# Fitting an antibody Fv to a Hymenobacter lipocalin

This site poses a problem of mixed chemistry: an antibody has to cover hydrophobic helix and strand surfaces while accommodating the charged and polar groups between them. The target is a lipocalin family protein from Hymenobacter. All structures and binding outcomes here are computed, not measured.

Target sequence: MKTFRYLLLPTLLAVAVSCKKDKEDAPAPSKTALLTAVTWKGSSSTLAVDAQSNTAAIASSNQIGYKFNTDGKSVVTYSDGSTGPGTWQLQNSDSEIVLKDGSSAAQTRKVFELTGQKLSIGRSFDKAAIQKVLTSASGADFELALIVAGSSSVNWQNVNTVQYQVNYVPK

Starting Fv: VH: EVKLVESGGGLVKPGGSLKLSCAASGFELRRPAMSWVRQTADKRLEWVASILRLGVKVYSGSVKGRFTISRDIARNILYLQMSSLRSEDTAMYYCARGGANLLSMEYWGQGTLVTVSA VL: DVVVTQTPLSLPVSLGDQASISCRSSQSPMNFPVEVYVEWYLQKPGQSPKLLIYKNDELASGVPDRFSGSGSGTDFTLKISRVEAEDLGVYYCFQISPDSPTFGGGTKLEIK

In silico complex, binder last:
């Protein structure tokens, strides 16, 4: 027995036009707008080995902050409150950020998440990169080698991906 | 007593090859991280290569592709095979045993001198 | 490339003085999941380097407690509360950078 549940109505949806107008007033911010809107402070890091991930707080003595300016300059804030100059640039359809602190070599990081409240950047390694480390092949990545050597409980021969992220929040 | 004794240094021409040895005693070479570090005449230290847990080998950019770290577990000897030698490879070469941290170097040998000169 | 700068390059002291040596990296240790640690080594005249401090502030075996390490991020400090004659030599800091571990250029501790 299907009583009726109708129905209802588009009339209530017409009232929702006011709510729709509020929803349409602000287009989604660009990644540049999100990055430059706040000062970012590193708060935690995540290491993911295949589907298993662990997030740990970054000790306050190791927390670094970034202010990204629209002209491509950045200000790095170190844990003691001192600052240094830098530059930044998005690339590869805004999926990567290139960071340069002072005169050092530029570093490229994958953007895993970017909202008004979170920035997560880091690196991802596939099975080929892992196998280069395990066999000590030419071109093995140094950071990945340290991750592998430091994680005694993982069966690395069976791992397909490793990712690490540093998670930043608004200061 | 942990002891590390390097040998095999000497004079070699640019483009030449040399194999350094580090005889270890007082511990089994299989377990700790082992490293080579060199010191140039101006006293600067440079990390050269390490063999880490799981046998993972890592090299500095300055020697990658030219040097090979290896070990003979049965004889308890660490090696550094050097090839395509350059004048900037001239240094005192130390071997070192790791300890409490992944790349810490708790014990050092006396060093062996390598001179690369025409 | 990452540069690890030690200051001062030479540190003349009187015995019993406090000494302070700085180690600074030109690169922030951003985005590295292994916690970056500084180590300190002393090379006395005619000897091999010897580990003094690891993990920023942990004394190695047999190192007297007049030595201490501190710091975070890109700036680290070794202190000697009262310098003794056996403390003379060249001090090196050692940091892991994104590409490779890097030694500082050294600080010579010597008597005035």
């Amino acid at each position: 027995m299907k009583t009726f549940r109708y129905l209802l109505l588009p009339t209530l949806l017409a009232v929702a036009v006011s709510c729709k107008k509020d929803k349409e007033d602000a287009p989604a911010p660009s990644k540049t707008a999100l990055l430059t809107a706040v000062t970012w402070k590193g708060s935690s890091s995540t290491l993911a080995v295949d589907a298993q991930s662990n997030t740990a707080a970054i000790a306050s003595s190791n927390q670094i902050g970034y202010k990204f300016n629209t002209d491509g300059k950045s200000v790095v804030t170190y844990s003691d409150g001192s600052t240094g100059p830098g530059t930044w640039q998005l690339q590869n359809s805004d999926s990567e950020i290139v960071l340069k602190d002072g005169s050092s070599a530029a570093q490229t990081r994958k953007v895993f998440e970017l909202t008004g409240q979170k920035l997560s950047i880091g690196r991802s390694f596939d099975k080929a990169a892992i196998q280069k480390v395990l066999t000590s092949a030419s071109g093995a990545d140094f950071e990945l080698a340290l991750i592998v050597a430091g994680s005694s409980s993982v069966n690395w021969q069976n791992v397909n991906t490793v990712q690490y992220q540093v998670n930043y929040v608004p200061k | 007593e942990v002891k590390l004794v390097e040998s095999g240094g000497g004079l070699v021409k640019p483009g030449g090859s040399l194999k350094l040895s580090c005889a270890a005693s007082g511990f089994e070479l299989r377990r700790p991280a082992m490293s080579w570090v060199r010191q140039t005449a101006d006293k600067r230290l440079e990390w050269v290569a390490s063999i880490l847990r799981l046998g993972v080998k890592v090299y500095s950019g300055s020697v990658k592709g030219r040097f090979t770290i290896s070990r003979d577990i049965a004889r308890n000897i660490l090696y550094l095979q050097m090839s395509s030698l350059r004048s900037e490879d001239t240094a005192m070469y130390y071997c070192a045993r790791g300890g409490a941290n992944l790349l810490s170097m708790e014990y050092w040998g006396q060093g062996t001198l390598v001179t690369v000169s025409a | 490339d990452v540069v690890v700068t030690q200051t001062p390059l030479s540190l003349p002291v009187s015995l019993g003085d406090q000494a302070s040596i700085s180690c600074r990296s030109s690169q922030s240790p951003m985005n590295f999941p292994v916690e970056v640690y500084v180590e300190w080594y002393l090379q006395k005249p005619g000897q091999s380097p010897k580990l003094l401090i690891y993990k920023n502030d942990e004394l190695a075996s047999g190192v007297p407690d007049r030595f201490s390490g501190s710091g975070s991020g890109t700036d680290f400090t070794l202190k000697i509360s009262r310098v003794e004659a056996e403390d003379l030599g060249v001090y090196y800091c050692f940091q892991i950078s994104p590409d490779s571990p890097t030694f500082g250029g050294g600080t010579k501790l010597e008597i005035k």

Binder residues are marked HC (heavy chain) or LC (light chain), and unmarked residues are the target's. Numbering runs sequentially along each chain. The parent sequence is the best design so far.

## Design 1

The substitutions are HC L52→I, LC S28→V, LC P33→K and LC S100→F. The original residues respectively contact A149, hydrogen-bond to D101, rest on I147 and Y164, and graze F142.

This variant is predicted to bind more weakly than the parent sequence. LC V28 trades its hydrogen bond for I64, V76 and Y78 contacts, while LC K33 finds no steady partner. Lysine may suit that hydrophobic patch poorly, though its effect isn't isolated.

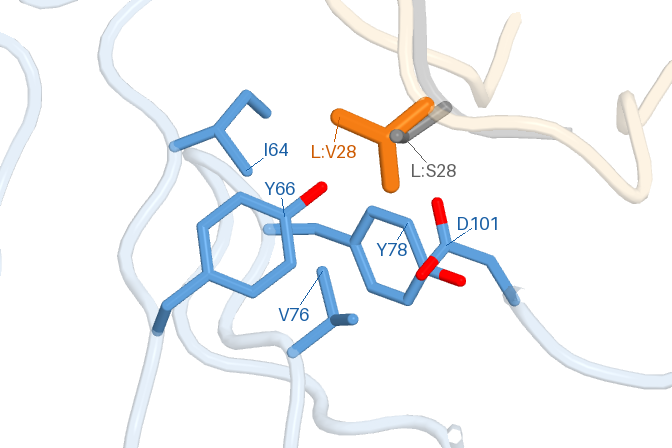
LC S28→V near I64, Y78 and D101, with the old side chain gray, the new one orange and target residues blue. Each close-up shows one of several predicted models, with close polar atoms joined by dashes; a bond that most other predictions lack is treated as absent in the text.

## Design 2

This combines HC V56→P, HC L103→F, LC N31→Q and LC E35→D. HC V56 covers V133 and A145, while LC N31 contacts R109 and I121 and makes a backbone hydrogen bond to Y164. The other two only brush the target.

Modelled binding drops sharply. HC P56 loses A145, LC Q31 merely grazes I64 and V166, and the others lose touch. The losses probably add up.

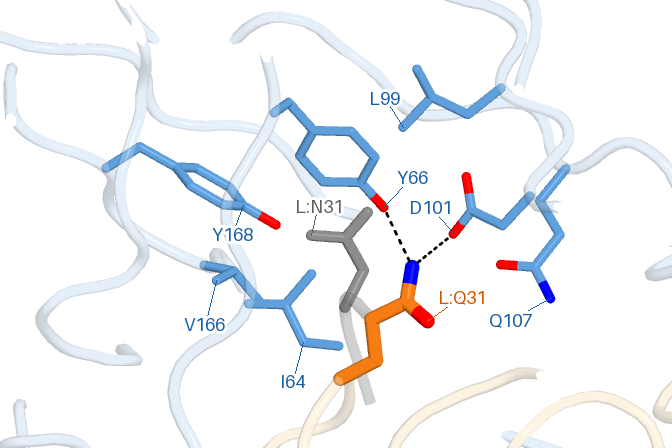
LC N31→Q with I64, Y66 and V166.

## Design 3

LC P33→Y replaces the proline lying against I147 and Y164.

Predicted binding gets better, making this the parent sequence. The tyrosine reaches L47 on a strand, HC L52 gains A145 and LC I96 gains F142. The larger ring plausibly fills more hydrophobic space, offsetting hydrogen bonds lost at LC S28 and LC N31.

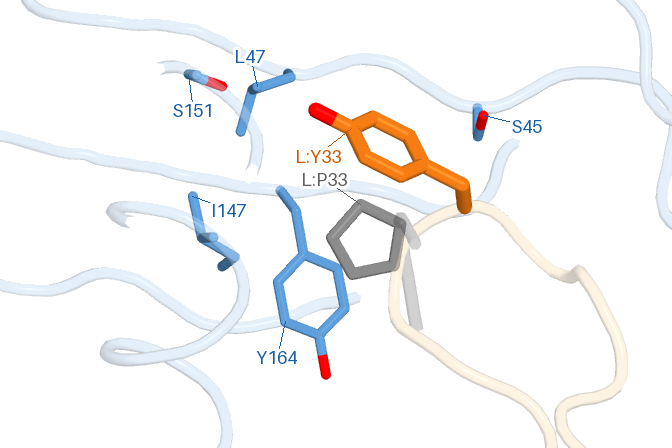
LC P33→Y with L47, I147 and Y164.

## Design 4

LC N31→P replaces an asparagine that now only skims E143.

It likely loses to the parent sequence on binding. The proline has no stable contact, the pose shifts, and the new A145 and F142 contacts disappear. Proline restricts the backbone, perhaps awkwardly in this version of the loop.

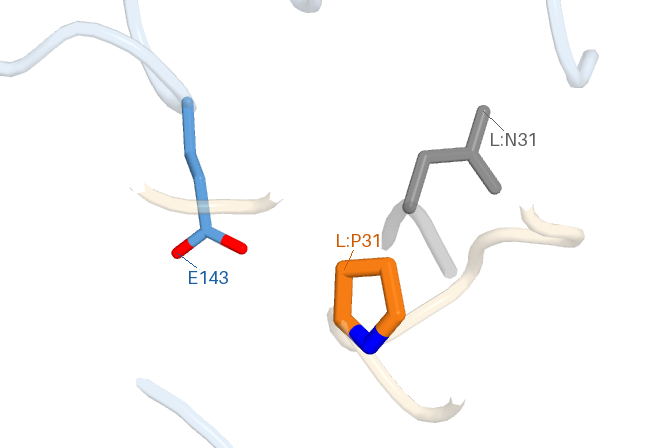
LC N31→P beside E143.

## Design 5

Here we have HC R53→K, HC L102→H and LC I96→L. The arginine grazes A149, the leucine covers L146 and A149, and the isoleucine meets F142.

The result is much weaker predicted binding. HC K53 reaches S152 and LC L96 adds L146, but HC H102 disengages and the pose moves. Putting polar histidine against a hydrophobic helix face is my main suspect.

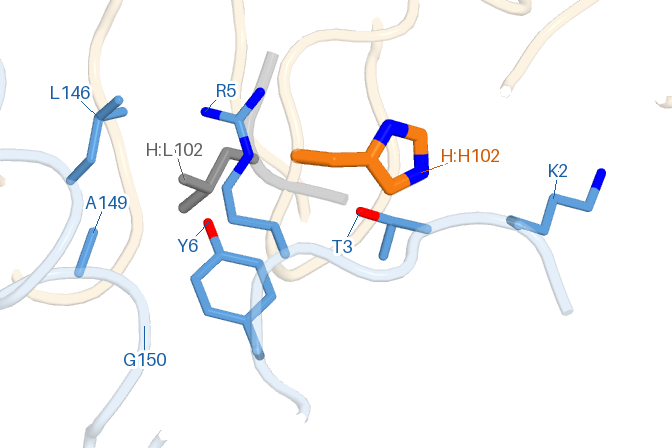
HC L102→H with L146, A149 and G150.

## Design 6

LC P98→S changes a proline resting against E143.

In the model, this seems to hurt badly. Serine keeps that contact, but the pose shifts, separating HC L52 from A145 and HC L102 from L146. With these neighbours, proline's rigidity may help position the Fv.

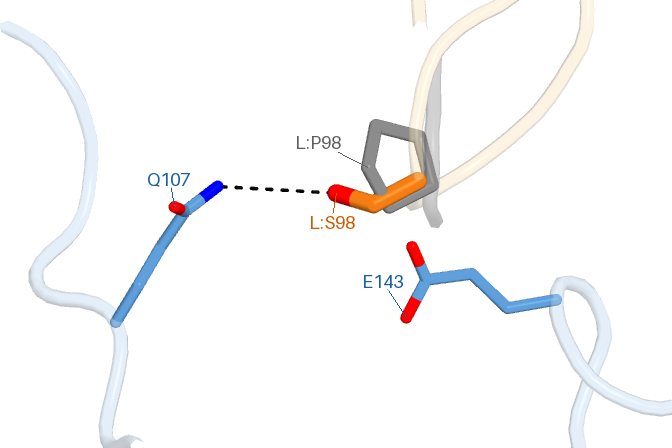
LC P98→S with Q107 and E143.

## Design 7

LC P98→D puts an acid in place of the same proline next to E143.

This variant is a far weaker predicted binder than the parent sequence. Aspartate hydrogen-bonds to Q107 and forms a salt bridge with R109, but sits near the negative E143. The pose shifts and LC I96 loses F142. Repulsion may contribute, but neutral serine also fared badly, which points to losing proline in this background.

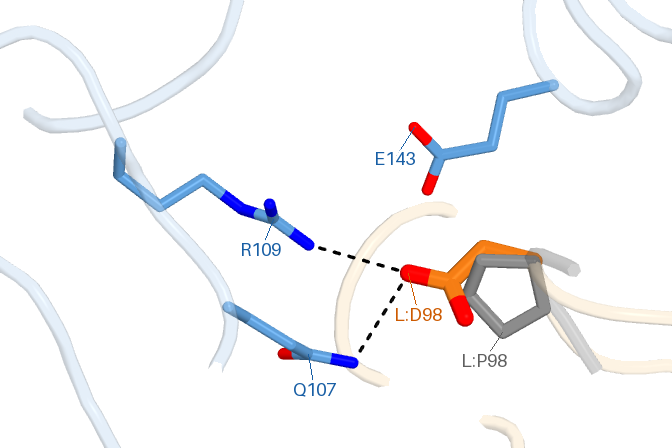
LC P98→D with Q107, R109 and E143.

## Design 8

The substitutions are HC R53→N, LC F32→S, LC D57→S and LC I96→T. The arginine grazes A149, the phenylalanine contacts L146, I147 and Y164, the aspartate has no steady partner, and the isoleucine meets F142.

Computed binding moves upward, and all four are carried forward. HC N53 hydrogen-bonds to the A149 backbone and LC S32 to E143. Neither LC S57 nor LC T96 holds a contact, but HC W47 picks up F142. Small polar side chains may satisfy these partners while letting the loops settle, though no single substitution can take the credit.

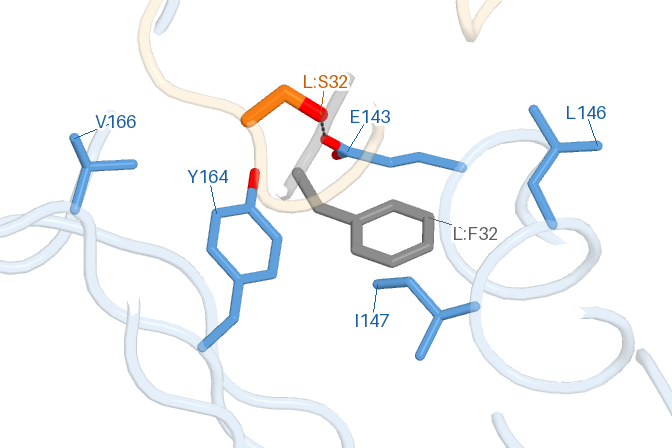
LC F32→S with E143, L146, I147 and Y164.

## Design 9

This combines HC Y59→F, HC L103→G and LC V34→R. The tyrosine brushes F142, and both aliphatic residues contact L146.

Predicted binding gets worse. LC R34 keeps L146, but HC F59 and HC G103 have no lasting contacts, and HC L102 loses L146 and A149. Glycine may loosen the loop that covers this helix.

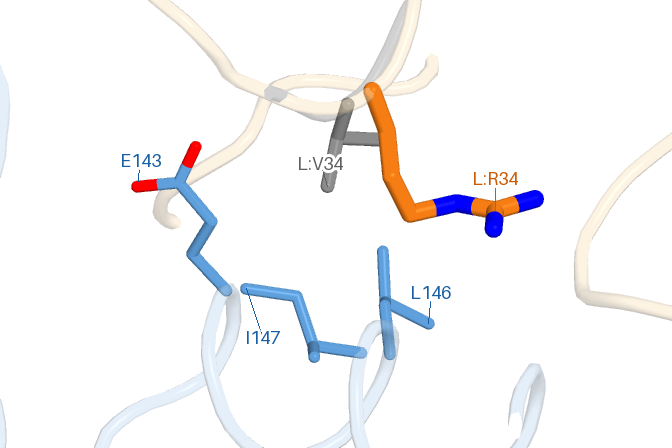
LC V34→R with E143, L146 and I147.

## Design 10

LC P29→N, LC N31→P, LC E35→P and LC P98→S come together. LC P29 is peripheral, while LC N31 now hydrogen-bonds to Y66, Y168, R109 and Y164. LC E35 bonds to the A59 backbone and contacts N62, and LC P98 meets E143.

The set likely loses on binding. LC N29 gains hydrogen bonds, LC P31 nestles among Y66, L99, I121 and V166, and LC S98 keeps E143. However, LC P35 disengages and LC V36 loses its backbone bond to N62. Releasing that target loop may outweigh the gains.

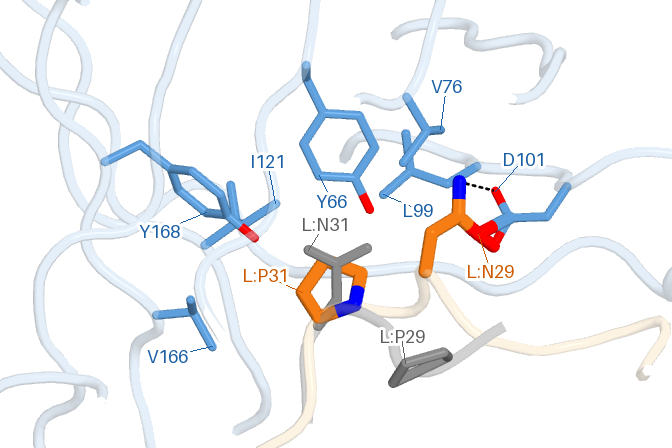
LC N31→P and LC P29→N with Y66, L99, D101 and I121.

## Design 11

The substitutions are LC N31→D, LC E35→G and LC D99→S. They replace the hydrogen-bonding asparagine, the glutamate holding A59 and N62, and an aspartate skimming F142.

These produce weaker modelled binding. LC D31 forms a salt bridge with R109, but LC G35 loses A59 and LC S32 loses its E143 bond. Those losses, or the cost of desolvating an acid beside I121 and V166, could be responsible.

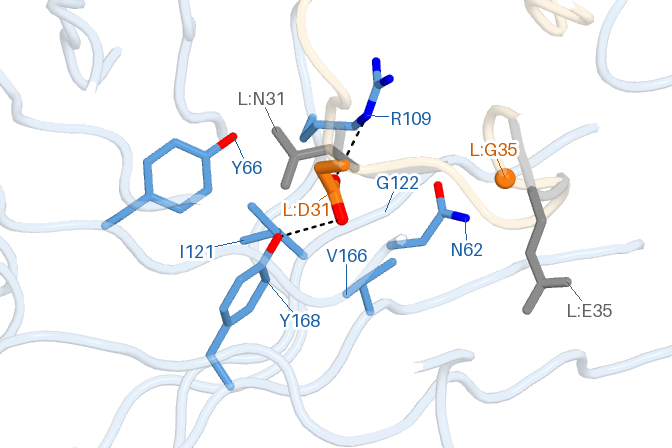
LC N31→D and LC E35→G with N62, R109 and Y168.

## Design 12

HC L52→D replaces a leucine sitting against A149.

The change seems to hurt predicted binding severely. Aspartate still touches A149, but HC N53 and HC L102 both lose it. A charge on this nonpolar face probably disrupts the whole cluster.

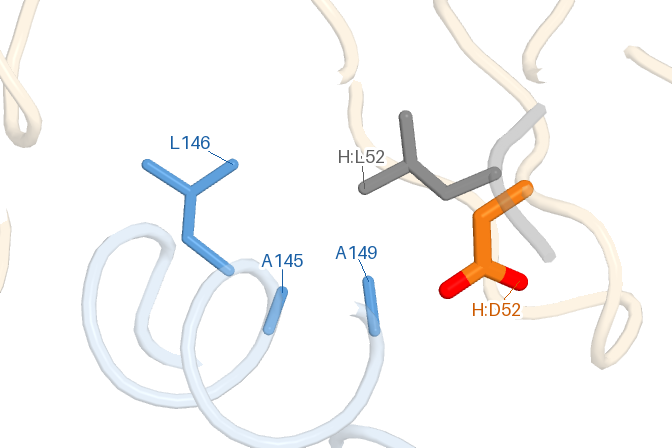
HC L52→D with A145, L146 and A149.

## Design 13

This combines LC N31→P, LC V34→I and LC P98→S. The asparagine bonds to Y66, Y168, R109 and Y164, the valine contacts L146, and the proline meets E143.

The variant is the stronger predicted binder and becomes the parent sequence. LC P31 fits among Y66, L99, I121 and V166, keeping backbone bonds to R109 and Y164. LC I34 adds I147, and LC S98 retains E143.

LC N31→P and LC P98→S each lost alone, before Design 8, so context appears to matter. Unlike Design 10, this keeps LC P29 and LC E35 and enlarges LC V34. Better hydrophobic filling is a plausible reason, but the contacts don't explain why LC S98 is now tolerated.

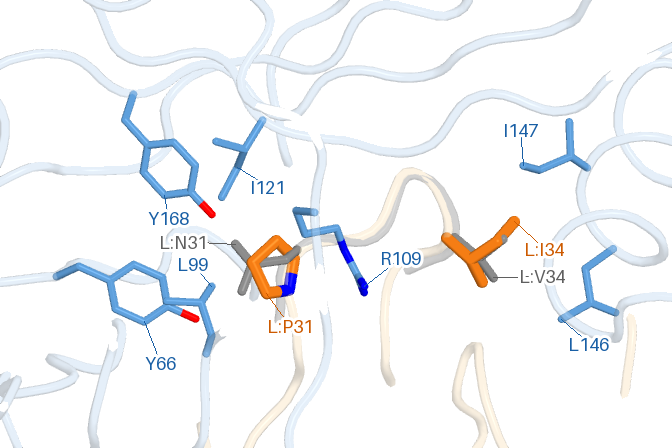
LC N31→P and LC V34→I with Y66, I121, L146 and I147.

## Design 14

LC Y33→T replaces a ring that now spans S45, T46, L47, I147 and Y164.

Per the model, binding moves downward. Threonine retains only I147 and Y164. Like the original proline, it seems too short to reach L47.

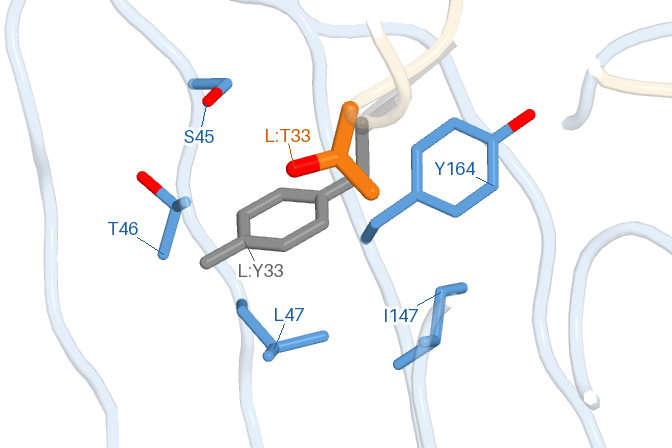
LC Y33→T with S45, T46, L47, I147 and Y164.

## What this target wants

Design 13 is the best overall, with a confidently modelled interface and far better predicted binding than the starting Fv.

Final sequence: VH: EVKLVESGGGLVKPGGSLKLSCAASGFELRRPAMSWVRQTADKRLEWVASILNLGVKVYSGSVKGRFTISRDIARNILYLQMSSLRSEDTAMYYCARGGANLLSMEYWGQGTLVTVSA VL: DVVVTQTPLSLPVSLGDQASISCRSSQSPMPSYIEVYVEWYLQKPGQSPKLLIYKNSELASGVPDRFSGSGSGTDFTLKISRVEAEDLGVYYCFQTSSDSPTFGGGTKLEIK

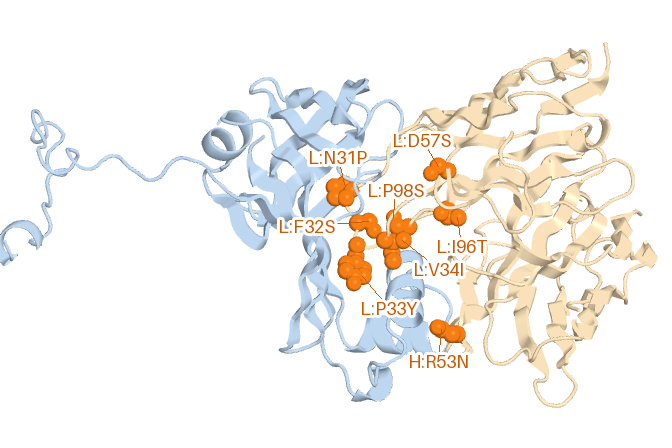
The final complex, with the target pale blue, the binder pale orange and changed side chains as orange spheres.

The predictions favor hydrophobic coverage of the helical face from F142 to A149, supplied by HC W47, HC L52, HC V56, HC V58, HC L102, HC L103 and LC I34. They also favor a large aromatic at LC 33 reaching L47 and, in the final loop context, proline at LC 31 among Y66, L99, I121 and V166.

The favored designs keep polar links from HC N53 to the A149 backbone, LC S32 to E143 and LC E35 to the A59 backbone, although none was tested alone.

Avoid an acid at HC 52 or a small residue at LC 33, and be wary of polar residues at HC 102. Neither salt bridge to R109 came with a predicted gain. Recheck any proline substitution whenever its surroundings change.